# Tuning a minibinder against an I36 peptidase inhibitor

The target is a Nocardiopsis protein of peptidase inhibitor family I36, possibly a single domain of it. Its site is a tryptophan-rich loop and the neighboring strands, which carry several arginines.

Target sequence: MSEVMRAAALTLGSAVLATALTSPPAHAQEPAAVEAAACSFYANSPYKSASKTVAARAGSSGCPNNWSFDVYLESSRWWGWARDSHVRWVGSSSRTLSAGCAGTHDHRLRIIGNNGAWTSGKTSSTVTLTC

Starting binder, 86 residues: QKYSELSSKELLKFLRKEKKKLTADELEELVNALLKNANEDRAVEVFMAFYKAGLAKRFYKVVKKNFRDKFSDSFIAFMEKKAKEQ

All structures and binding outcomes here are computational estimates, and none has been measured. Residues belong to the binder unless marked as the target's.

## Round 1: E40→D + V46→I + A77→K

E40 rests against target W79 and hydrogen-bonds to the target's R83 backbone, while V46 and A77 make no lasting contact. What does a shorter acid do alongside these other changes?

The calculation favors this variant, which becomes the working design. D40 keeps both contacts and adds target A82. It may fit the strand more closely, though any of the three changes could be responsible.

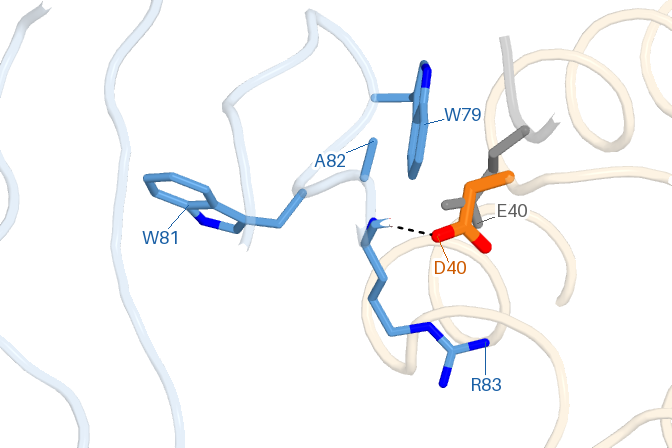
E40→D, with the old side chain gray, the new one orange, and target W79, W81, A82 and R83 blue. Here and below, any dashes link polar atoms that lie close in one sampled model; only those that persist from model to model count as bonds in the text.

## Round 2: M48→F + F71→M

M48 grazes target W78, and the backbone of loop residue F71 hydrogen-bonds to target R83. What if they trade side chains?

The swap scores far below the working design. F48 lies against target W78 and M71 keeps the bond, so the contacts leave the drop unexplained.

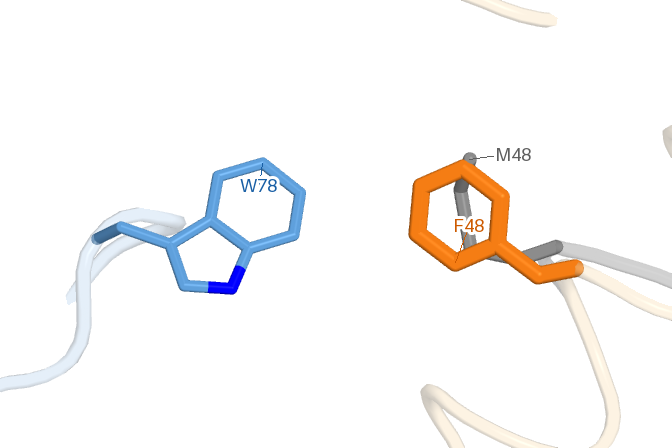
M48→F beside target W78.

## Round 3: K70→Q + F71→L + F78→I

K70 brushes target R83, F71 bonds to it, and F78 covers target W78 and W79. How does a variant with aliphatic groups replacing both rings fare?

It is inferior by the score. The backbone bond shifts to Q70, and I78 loses target W78, perhaps for lack of a ring's reach.

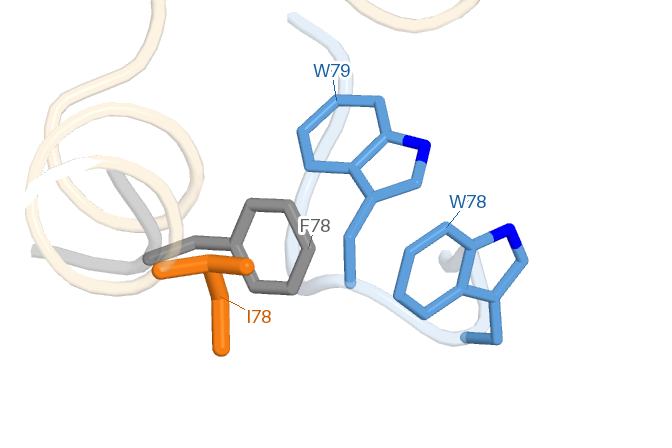
F78→I beside target W78 and W79.

## Round 4: V44→I + S72→E + F78→Y

V44 and F78 touch target W79, and S72 hydrogen-bonds to the target's W81 backbone. What follows from enlarging all three?

The set is strongly disfavored by the calculation, and no reliable pose emerges. One possible cause is that glutamate cannot donate a hydrogen bond as serine's hydroxyl does.

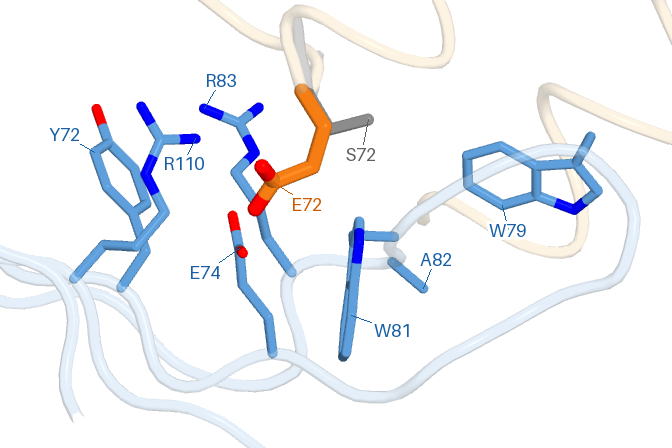
S72→E laid onto the earlier design's pose, near target E74, W79, W81 and R83.

## Round 5: D69→S + K70→L + S74→G

D69 and K70 skim target R83, while S74 meets target G80 and bonds to the target's W81 backbone. How do these replacements compare?

They are predicted to impair binding severely, leaving the binder's placement uncertain. Glycine lacks the hydroxyl and may also loosen helix 5.

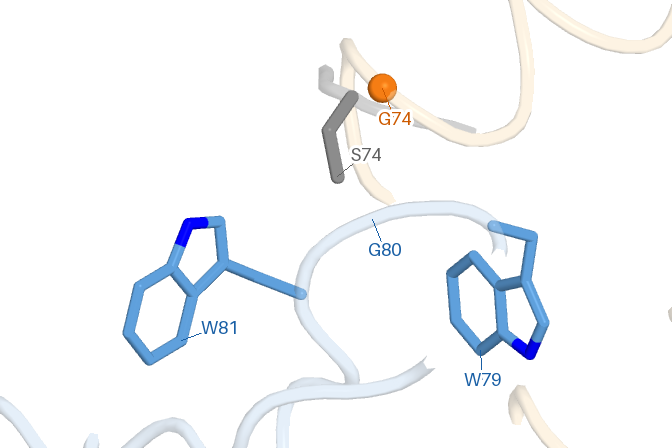
S74→G beside target W79, G80 and W81.

## Round 6: K70→H + S72→P

Both loop residues touch target R83, K70 only lightly, and S72 bonds to the target's W81 backbone. What do histidine and proline bring?

The pair scores far below the working design. H70 gains a backbone bond to target R83 and P72 touches target W79, but serine's hydrogen bond disappears, which probably matters more.

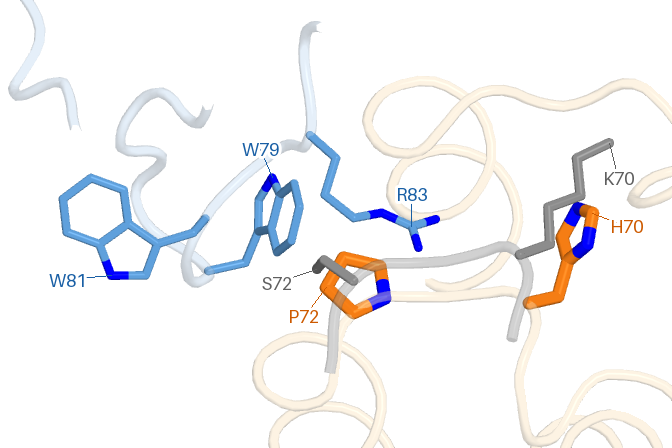
S72→P + K70→H beside target W79, W81 and R83.

## Round 7: D40→E + V44→T + D73→E

D40 and V44 lean on target W79, and D73 forms a salt bridge with target R110. What comes of longer acids and a polar threonine?

The result is far inferior by the score. T44 hydrogen-bonds to target W79 and E73 keeps the bridge, but D41 stops packing against target R77. Lost nonpolar contact may outweigh the new bond.

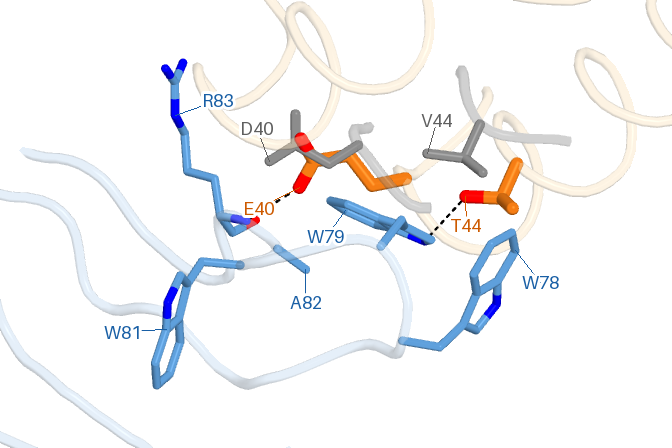
D40→E + V44→T near target W78, W79, A82 and R83.

## Round 8: D41→R + F75→V + F78→I

D41 pairs with target R77, and both phenylalanines contact target W79. What happens when the charge reverses and the rings go?

The calculation heavily disfavors this. R41 finds a salt bridge with target D84 but sits near the positive target R77, and both interface serines lose their bonds to target W81. Repulsion and those lost bonds plausibly contribute.

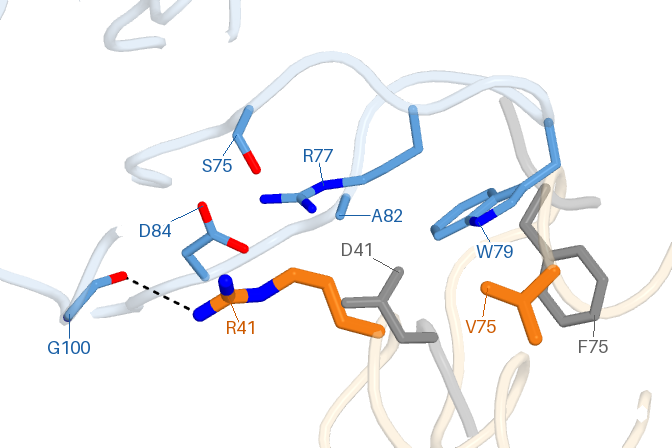
D41→R + F75→V near target R77, W79, D84 and G100.

## Round 9: D40→L + M48→Q + F71→T

D40 and F71 both hydrogen-bond with target R83, and M48 just reaches target W78. How does redistributing polarity here play out?

Predicted binding is greatly impaired, with no dependable pose. Leucine cannot make aspartate's side-chain hydrogen bond, although losing the F71 ring could also matter.

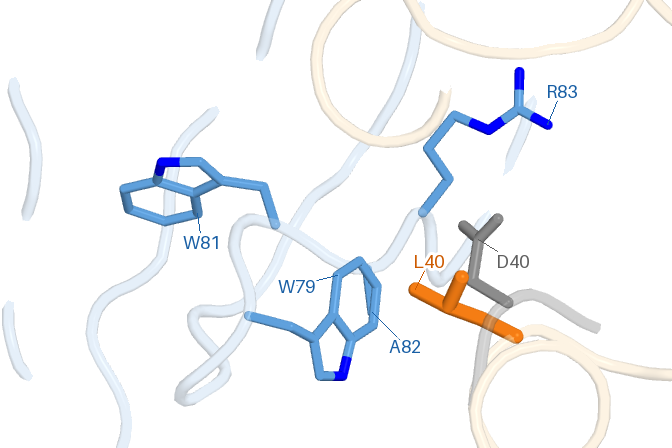
D40→L laid onto the earlier design's pose, near target W79, W81, A82 and R83.

## Round 10: A49→V + R68→A + F78→Y

A49 and R68 have no stable target contact, whereas F78 spans target W78 and W79. What does tyrosine do in this company?

This variant scores above the working design and replaces it. Y78 touches only target W78, while S72 and S74 settle against target W79 and the D69 backbone bonds to target R83. A snugger fit may explain the gain, but no single change can be credited.

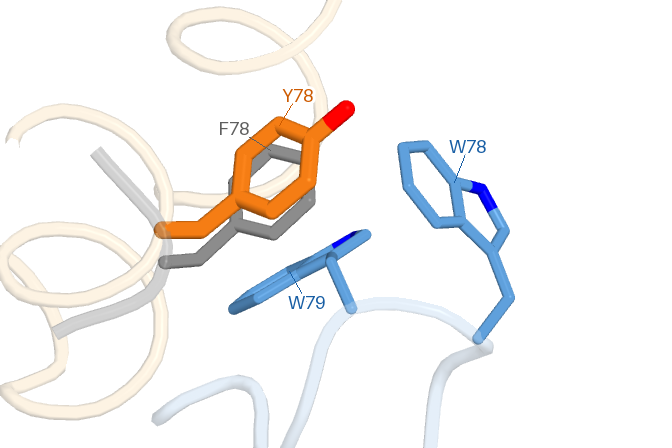
F78→Y beside target W78 and W79.

## Round 11: L34→N + M48→Q

Neither L34, in helix 2, nor M48, in helix 3, now touches the target consistently. What if both become amides?

The pair is predicted to improve binding and is carried forward. N34 makes no steady contact and Q48 only grazes target W78, so the interface offers little explanation.

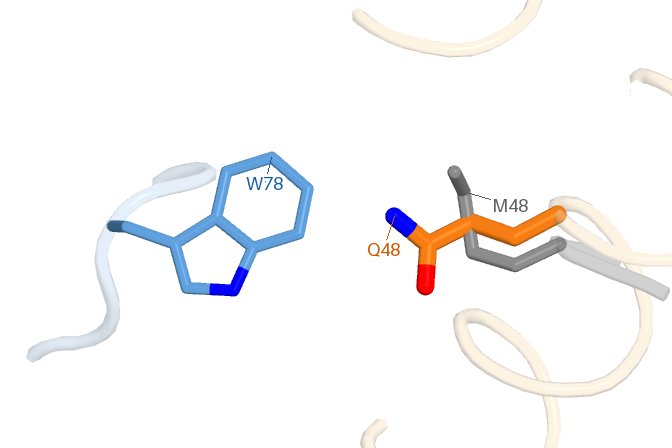
M48→Q beside target W78.

## Round 12: D41→E + Q48→E + F75→V

D41 both lies against and pairs with target R77, Q48 brushes target W78, and F75 meets target W79. How do two glutamates and a valine compare?

They score far below the working design. E41 keeps the salt bridge without the packing, and the D69 bond to target R83 vanishes. V75 still touches target W79. Charge alone may not suffice at position 41.

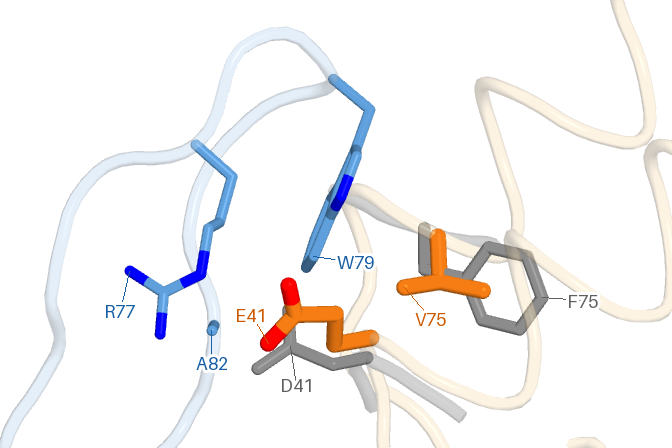
D41→E + F75→V beside target R77, W79 and A82.

## Round 13: D41→N + Q48→V + K70→E

D41 bridges to target R77, Q48 skims target W78, and the K70 backbone now bonds to target R83. What does rearranging the charges do?

The variant is markedly inferior by the score and cannot be placed with confidence. Neutral asparagine cannot form the salt bridge, a likely part of the cost.

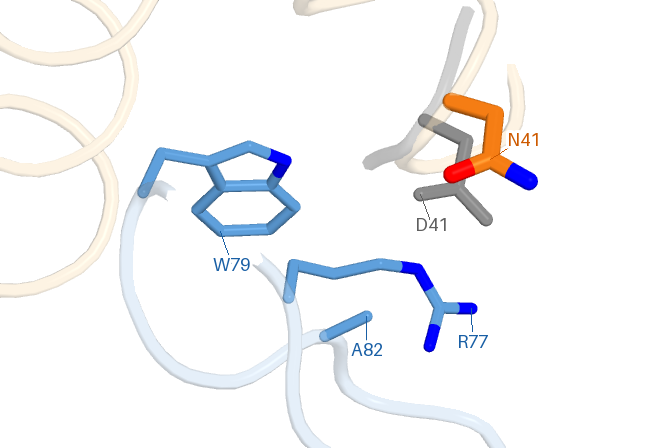
D41→N laid onto the earlier design's pose, near target R77, W79 and A82.

## Round 14: D41→E + S74→D + F75→A

D41 engages target R77, S74 bonds to target W81, and F75 rests on target W79. Where do these replacements lead?

They are disfavored by the calculation. D74 and A75 preserve their positions' contacts, but E41 again loses its packing, and the bridge from D73 to target R110 breaks. Weaker engagement of both arginines may be the reason.

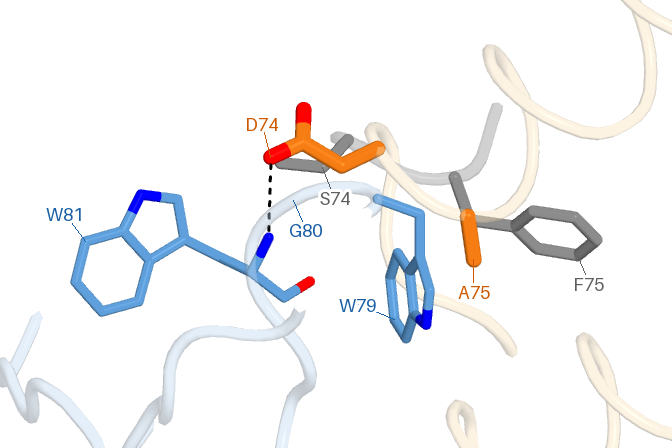
S74→D + F75→A beside target W79, G80 and W81.

## Round 15: D40→L + S72→D + S74→L

D40 hydrogen-bonds to the target backbone at R83, and both serines do so at target W81. What is the effect of replacing all three?

The changes are predicted to impair binding sharply, and no trustworthy pose results. The leucines cannot make those bonds and aspartate is a poor donor, so the strand probably loses its partners.

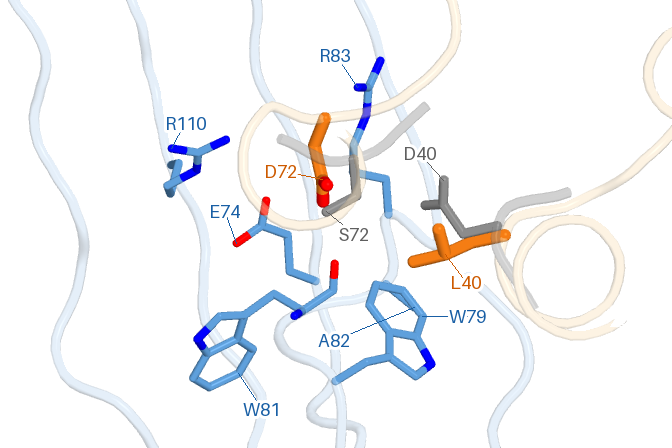
D40→L + S72→D laid onto the earlier design's pose, near target E74, W79, W81 and R83.

## Round 16: D40→E + Q48→I + F75→L

D40 sits against target W79 and A82, Q48 grazes target W78, and F75 contacts target W79. How do a longer acid and two aliphatic side chains fare?

The variant scores below the working design. E40 and L75 retain their contacts, but I48 has none that lasts, S72 leaves target W79, and D73 loses target R110. These losses suggest a small shift in fit.

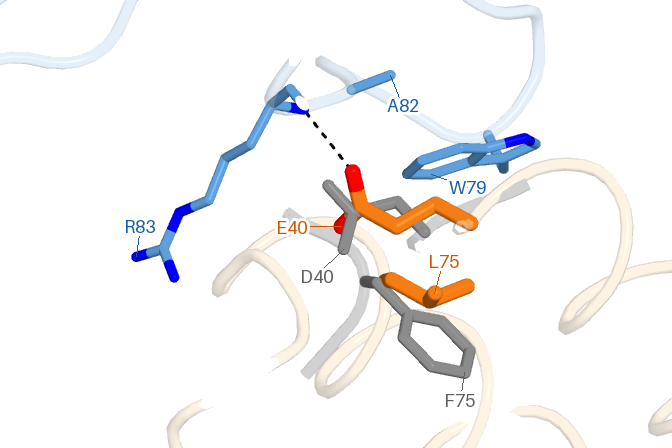
D40→E + F75→L beside target W79, A82 and R83.

## What this target wants from a binder

The best design comes from round 11 and carries L34→N + E40→D + V46→I + M48→Q + A49→V + R68→A + A77→K + F78→Y. It is far superior to the start by the score, and its interface is confidently predicted.

Final sequence: QKYSELSSKELLKFLRKEKKKLTADELEELVNANLKNANDDRAVEIFQVFYKAGLAKRFYKVVKKNFADKFSDSFIKYMEKKAKEQ

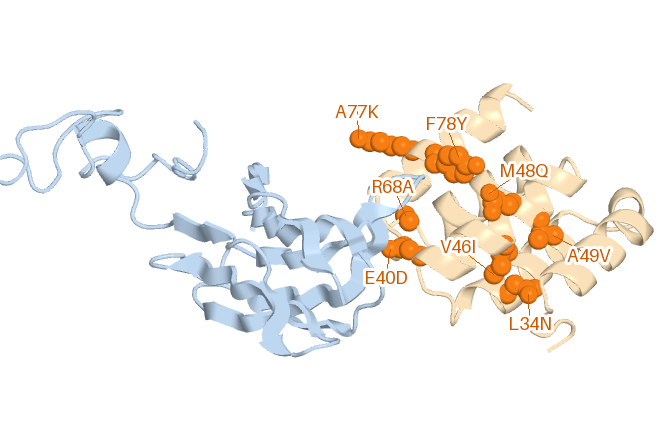
The final complex, with the target pale blue, the binder pale orange, and side chains that differ from the start as orange spheres.

The predictions favor nonpolar and aromatic surfaces around target W78 and W79, supplied by V44, F75 and Y78. Along the adjoining strand they favor short polar side chains: D40 for the target's R83 backbone, and S72 and S74 for its W81 backbone. D41 and D73 pair with target R77 and R110 respectively, while the backbone of binder residues 69 to 71 holds target R83.

Variants are disfavored when they lengthen or remove the acids at 40 and 41, replace either serine or V44, or give up the rings at 71, 75 or 78. Because every round combines changes, these predicted preferences remain inferences at each position.